The binder covers a surface of the type II toxin-antitoxin system HicA family toxin formed by two helices and their neighbouring loops, where hydrophobic side chains lie among charged ones. The binder is a 118-residue nanobody, numbered sequentially rather than by an antibody scheme. All structures and binding effects described here are computed predictions, not experimental results.

Target sequence: MTRLPFLSGKEIIKALEQIGYRKARQRGSHIRLQCPSRKSVTVPDYKMVGRGLLRKILRDAELTPDEFTKLL

Starting nanobody: QVQLVESGGGMVQPGGSLRLSCAASGFTFSDAIMSWVRRAPGKGPEWVSTIFRGKGHTNYADSVKGRFTISRDNAKNTLYLQMNSLKPEDTALYYCAALSSSLSEIHWGQGTQVTVSS

At the start, the nanobody's CDR2 lies against target Ile19, Gly20 and the loop from Cys35 to Arg38, and reaches across to Glu62 and Glu67. CDR3 meets target Thr64 and the helix bearing Glu67, Lys70 and Leu71. Each mutant is compared with the parent sequence, meaning the best design up to that point.

H57S, in CDR2, is expected to help. The histidine rests against target Ser37 and Arg38 and hydrogen-bonds to the Ser37 backbone, whereas the serine hydrogen-bonds to Arg38. A small hydroxyl side chain may be the better partner for this positively charged loop residue. The edit is carried forward.

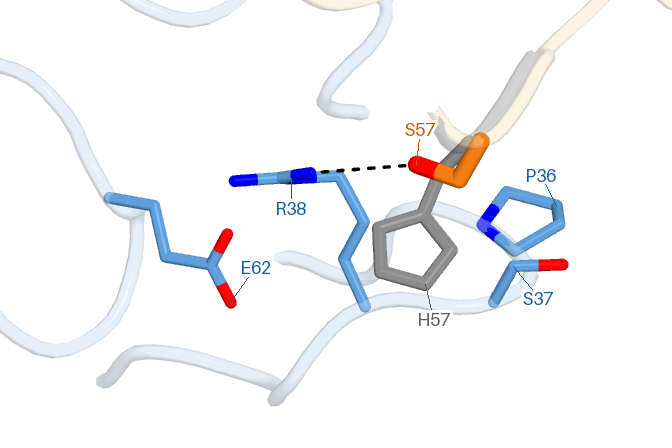
H57S beside target Pro36, Ser37, Arg38 and Glu62, with the old side chain gray, the new one orange and target residues blue. These views use one predicted model apiece and draw its polar contacts as dashes; the discussion ignores those that don't recur across predictions.

The mutant combining S35A in CDR1 with L99N in CDR3 scores far below the parent sequence and is dropped. Binder Ser35 only grazes target Gln18, while Leu99 lies against target Glu67, Lys70 and Leu71. The mutant cannot be placed reliably on the target. Loss of the leucine's nonpolar packing is a plausible cause, but the two edits are not separated.

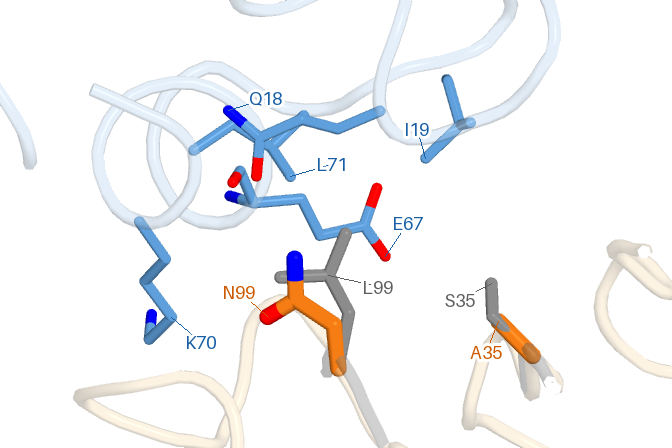
L99N and S35A, laid onto the parent's pose, with target Gln18, Ile19, Glu67, Lys70 and Leu71.

With I106Y in CDR3, predicted affinity increases. Isoleucine touches target Lys70, and the larger tyrosine extends to Leu71 as well, probably covering more of the helix's nonpolar surface. Elsewhere, binder Phe52 gains contact with target Cys35, and the backbone of binder Ser100 regains a hydrogen bond to target Lys70 seen in the starting design. Tyr106 joins the parent sequence.

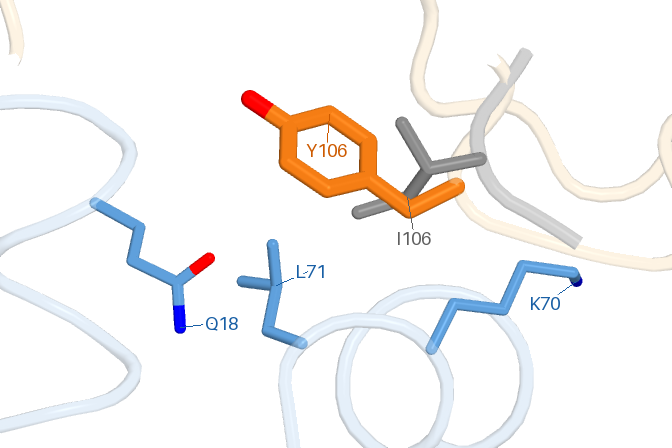
I106Y with target Gln18, Lys70 and Leu71.

Together, T50S in CDR2 and S101L in CDR3 are expected to hurt greatly, and neither is kept. Binder Thr50 lightly touches target Gln18, Ile19 and Gly20, and Ser101 hydrogen-bonds to target Thr64. Leucine has no hydroxyl for such a bond and needs more room, but without a dependable model of this complex, neither edit can be singled out.

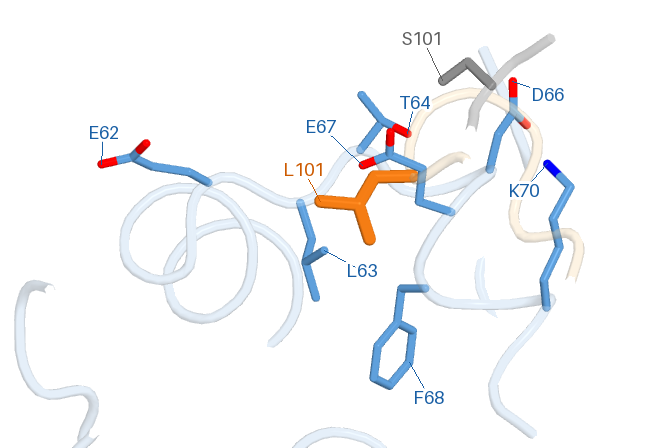
S101L, laid onto the parent's pose, with target residues including Thr64, Asp66, Glu67 and Lys70.

T58M in CDR2 leaves predicted affinity about the same. Both threonine and methionine merely brush target Pro36, so the longer side chain seems to find nothing more to hold. The parent sequence keeps Thr58.

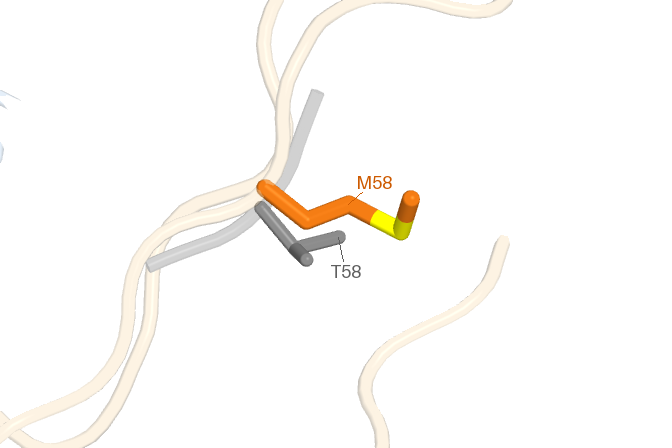
T58M, with no target residue near enough to be drawn.

Predicted affinity decreases sharply when T50Y is paired with L99R, and the pair is discarded. The first edit puts a large ring near target Ile19 and Gly20. The second replaces the leucine against target Glu67, Lys70 and Leu71 with a long, charged side chain. Crowding at either site could be responsible, although no trustworthy bound arrangement emerges to show it.

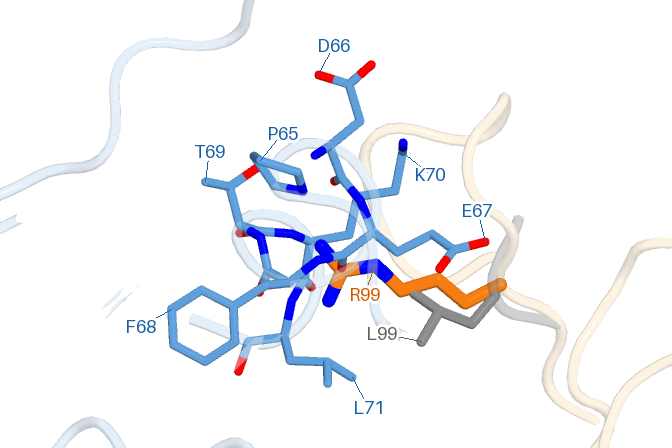
L99R, laid onto the parent's pose, with target Pro65 through Leu71.

F52V in CDR2 with S100Y in CDR3 scores far below the parent sequence, which stays unchanged. Binder Phe52 sits against target Ile19, Cys35 and Arg38, and the Ser100 backbone bonds to target Lys70. Valine may leave a gap where the ring was, and tyrosine may disturb CDR3. The mutant's placement is too uncertain to test either idea.

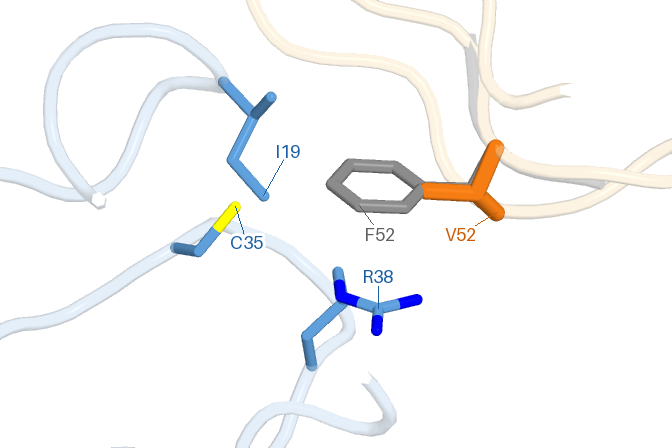
F52V, laid onto the parent's pose, with target Ile19, Cys35 and Arg38.

Combining F52E with L99Y is expected to hurt severely, and this mutant is set aside. Glutamate could in principle pair with target Arg38, but it also brings charge to Ile19 and Cys35, where the phenyl ring rested. Tyrosine may be too bulky for the leucine's place on the target helix. No reliable complex is obtained, so both explanations remain conjecture.

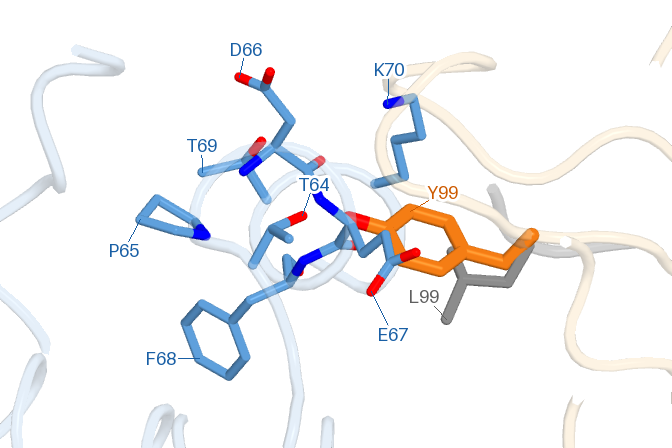
L99Y, laid onto the parent's pose, with target Thr64 through Lys70.

With F52W and Y106R, predicted affinity increases greatly. Tryptophan keeps the contacts with target Ile19 and Arg38, gives up Cys35 and reaches Tyr21 and Leu63, suggesting that the larger ring fills this mostly hydrophobic patch more completely. Arg106 loses the tyrosine's contact with target Lys70, stays against Leu71 and hydrogen-bonds to both the side chain and backbone of target Gln18. The share of each edit is unknown, and both enter the parent sequence.

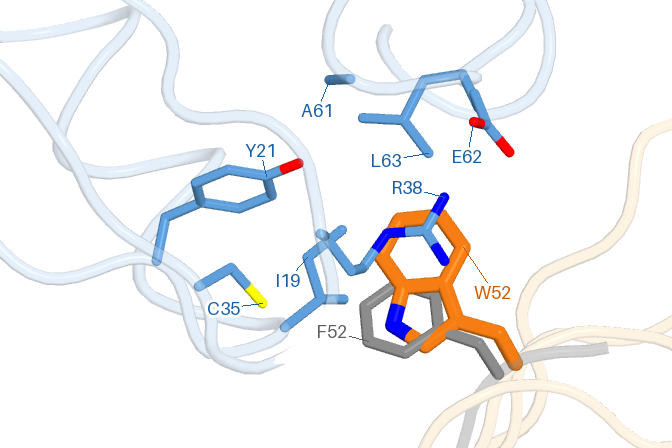
F52W with target residues including Ile19, Tyr21, Cys35, Arg38 and Leu63.

R53K, in CDR2, scores below the new parent sequence. Lysine preserves the salt bridge to target Glu67 but loses the hydrogen bond to the backbone of target Glu62, and binder Arg106 loses its bond to the target Gln18 backbone. Arginine's branched guanidinium group appears to link partners that charge alone cannot, and Arg53 stays.

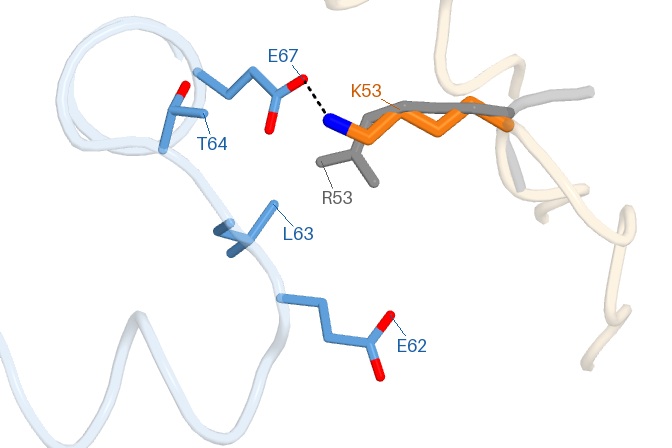
R53K with target Glu62, Leu63, Thr64 and Glu67.

L99Q is expected to hurt substantially and is not adopted. Glutamine still touches target Leu71 and hydrogen-bonds to the Glu67 backbone, but lacks the leucine's packing against Glu67 and Lys70. Binder Trp52 loses target Tyr21, and Ser100 loses its bond to target Lys70. New contacts from binder Ile33 to target Glu67 and from Ser101 to target Asp66 do not compensate, which suggests that nonpolar fit matters more here than an added hydrogen bond.

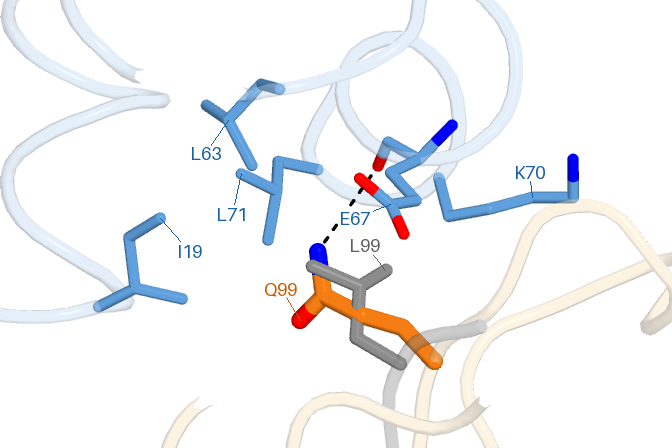
L99Q with target Ile19, Leu63, Glu67, Lys70 and Leu71.

On its own, S100Y scores far below the parent sequence, so serine remains. The backbone hydrogen bond to target Lys70 disappears, and the tyrosine makes only glancing contact with that residue. Because the bond comes from the main chain, the bulky ring probably acts by changing how the loop sits.

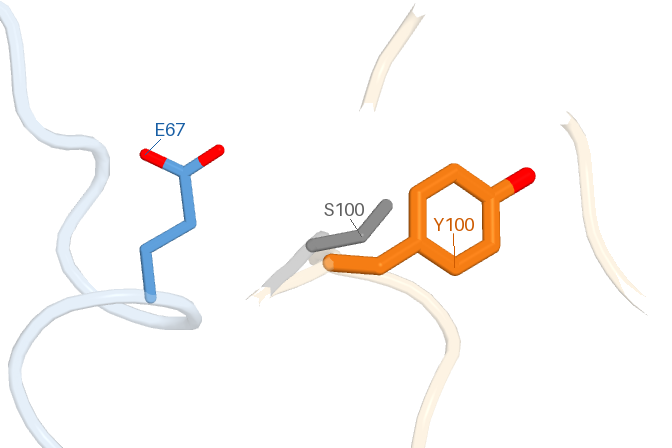
S100Y beside target Glu67.

Predicted affinity decreases with N59I in CDR2, which is not retained. Asparagine lies against target Cys35 and Pro36, whereas isoleucine meets Gly20 and Cys35, and binder Trp52 loses touch with target Leu63. The branched, nonpolar side chain may shift CDR2 enough to loosen the tryptophan's fit.

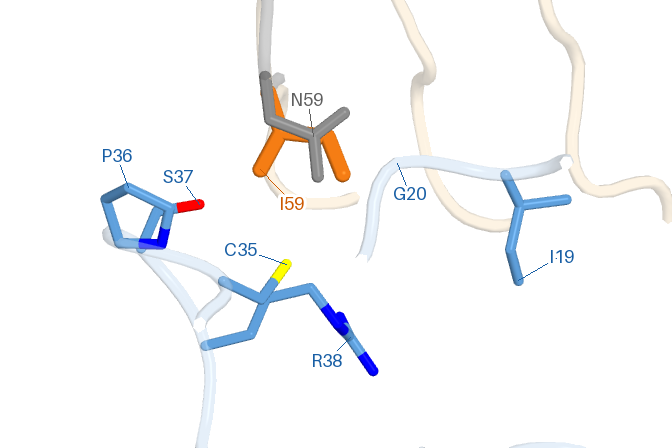
N59I with target Ile19, Gly20 and Cys35 through Arg38.

E105D in CDR3 scores about level with the parent sequence, and Glu105 is kept. Either acidic residue only skims target Lys70, so shortening the side chain has little contact to disturb.

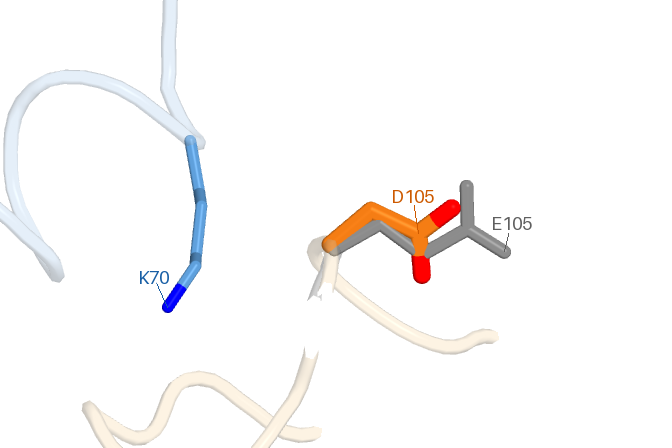
E105D beside target Lys70.

The neighbouring edit S104A is expected neither to help nor to hurt. Serine and alanine both sit at the fringe of target Lys70, and the hydroxyl appears to contribute little. The parent sequence is unchanged.

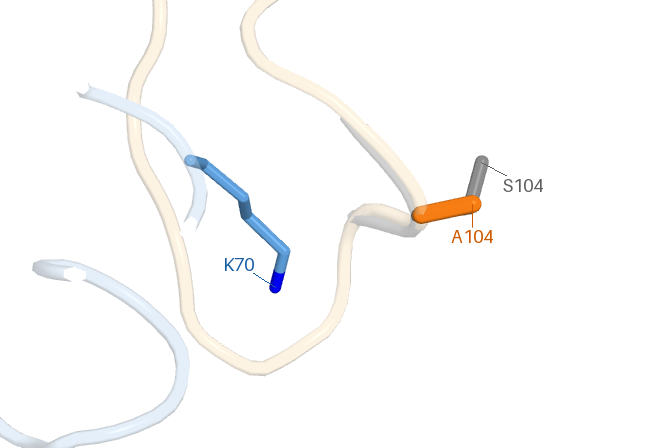
S104A beside target Lys70.

With L99D, predicted affinity decreases steeply, and leucine stays. Its packing against target Glu67, Lys70 and Leu71 gives way to faint contact with the last two. Binder Trp52 loses target Tyr21 and Leu63, and binder Thr50 loses the hydrogen bond it makes in this parent to the target Ile19 backbone. A short carboxylate probably suits neither the nonpolar surface nor the negative charge of nearby Glu67.

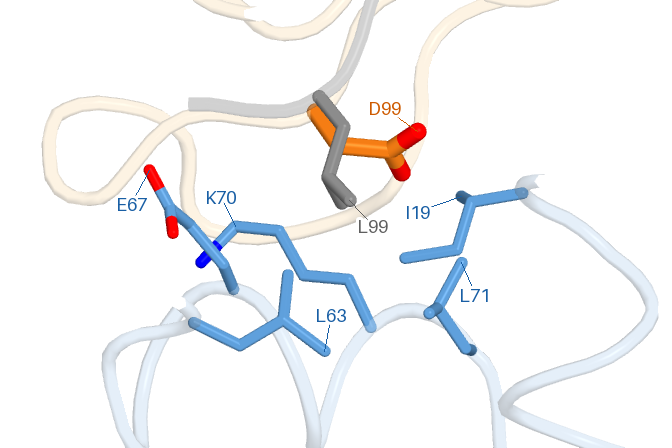
L99D with target Ile19, Leu63, Glu67, Lys70 and Leu71.

S57R is expected to hurt and is not carried forward. The hydrogen bond to target Arg38 is replaced by contact with target Ser37, and binder Trp52 loses target Tyr21. Like the original histidine, arginine is larger than serine and leans on Ser37 without bonding to Arg38, whose positive charge may also repel it.

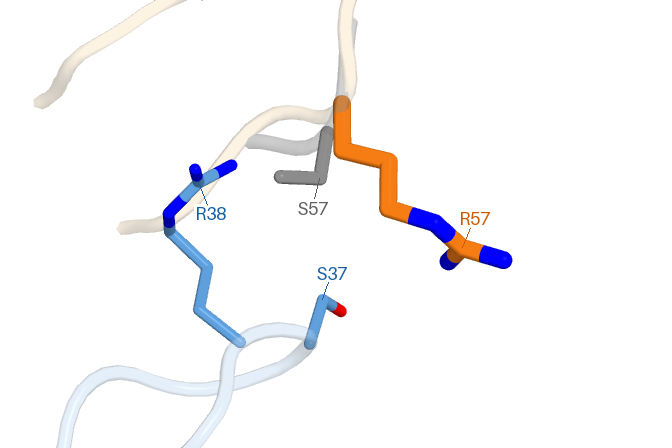
S57R with target Ser37 and Arg38.

The S100R mutant scores far below the parent sequence and is dropped. Arginine only grazes target Glu67 and Lys70, forming no salt bridge. The backbone bond to Lys70 passes from binder position 100 to Ser101, hinting that the loop shifts to accommodate a large residue, as it may with tyrosine.

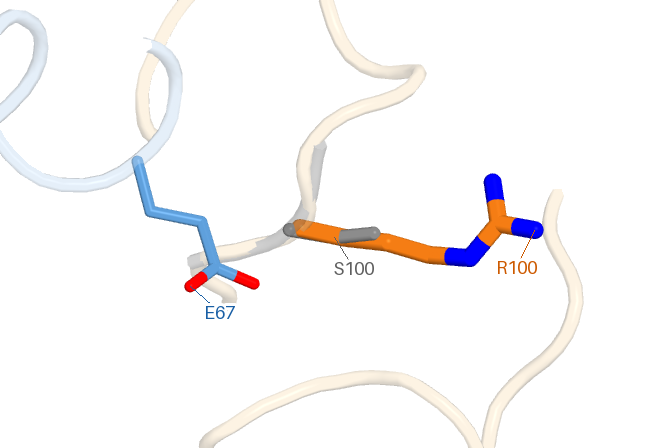
S100R beside target Glu67.

When N59M is combined with L99H, predicted affinity decreases greatly, and neither edit is kept. Methionine retains target Cys35 and trades Pro36 for Arg38, while histidine touches the same target residues as leucine. Binder Trp52 loses target Tyr21 and Arg106 loses its bond to the target Gln18 backbone, while binder Ile33 and Ser101 gain target Glu67 and Asp66, respectively. The pattern partly resembles that of L99Q, but the contacts do not fully explain so large a drop or assign it to one edit.

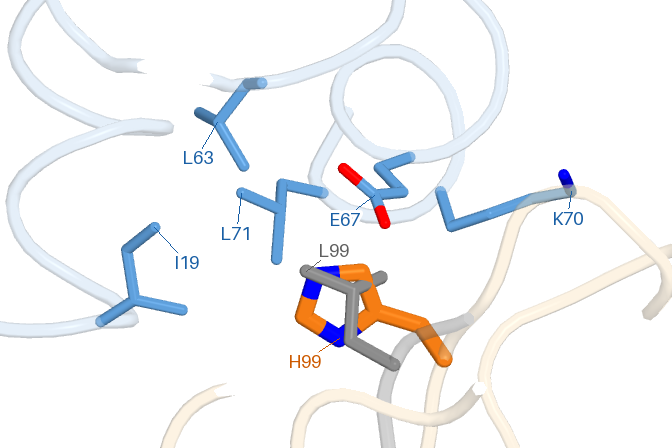
L99H with target Ile19, Leu63, Glu67, Lys70 and Leu71.

The best design of the series carries F52W, H57S and I106R, the last by way of tyrosine. It scores far above the starting nanobody, and its interface is modelled with confidence.

Final nanobody: QVQLVESGGGMVQPGGSLRLSCAASGFTFSDAIMSWVRRAPGKGPEWVSTIWRGKGSTNYADSVKGRFTISRDNAKNTLYLQMNSLKPEDTALYYCAALSSSLSERHWGQGTQVTVSS

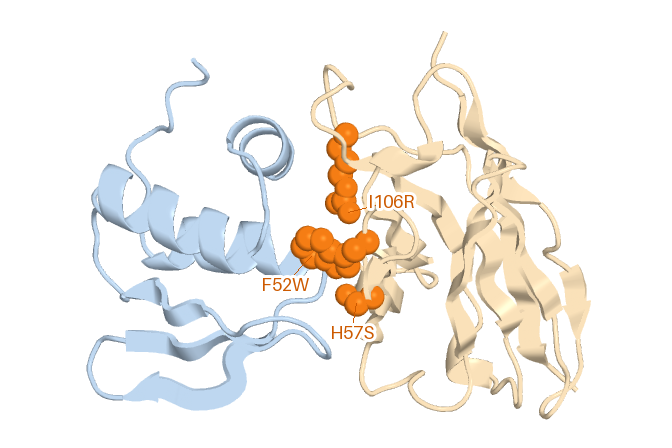
The whole final complex, with the target pale blue, the binder pale orange and side chains that differ from the start as orange spheres.

Against this target, the predictions favor a hydrophobic centre ringed by specific polar contacts. At that centre they prefer leucine at binder position 99, against target Glu67, Lys70 and Leu71, and a large aromatic at position 52, against target Ile19, Tyr21, Arg38 and Leu63. Trp52 is favored in combination with Arg106, which spans target Leu71 and Gln18. In CDR2, they favor arginine at 53 for target Glu67 and the Glu62 backbone, serine at 57 for target Arg38, and asparagine at 59 beside target Cys35 and Pro36. In CDR3, they favor a small serine at 100, whose backbone joins that of Leu103 in holding target Lys70. Binder Trp47 and Thr50 near target Ile19, and Ser101 at target Thr64, complete the interface, though none is tested alone.

The predictions disfavor polar or charged replacements for binder Leu99, bulky residues at 57 or 100, lysine at 53 and isoleucine at 59. Binder positions 58, 104 and 105 hardly meet the target, and the edits tried there leave predicted affinity essentially unchanged.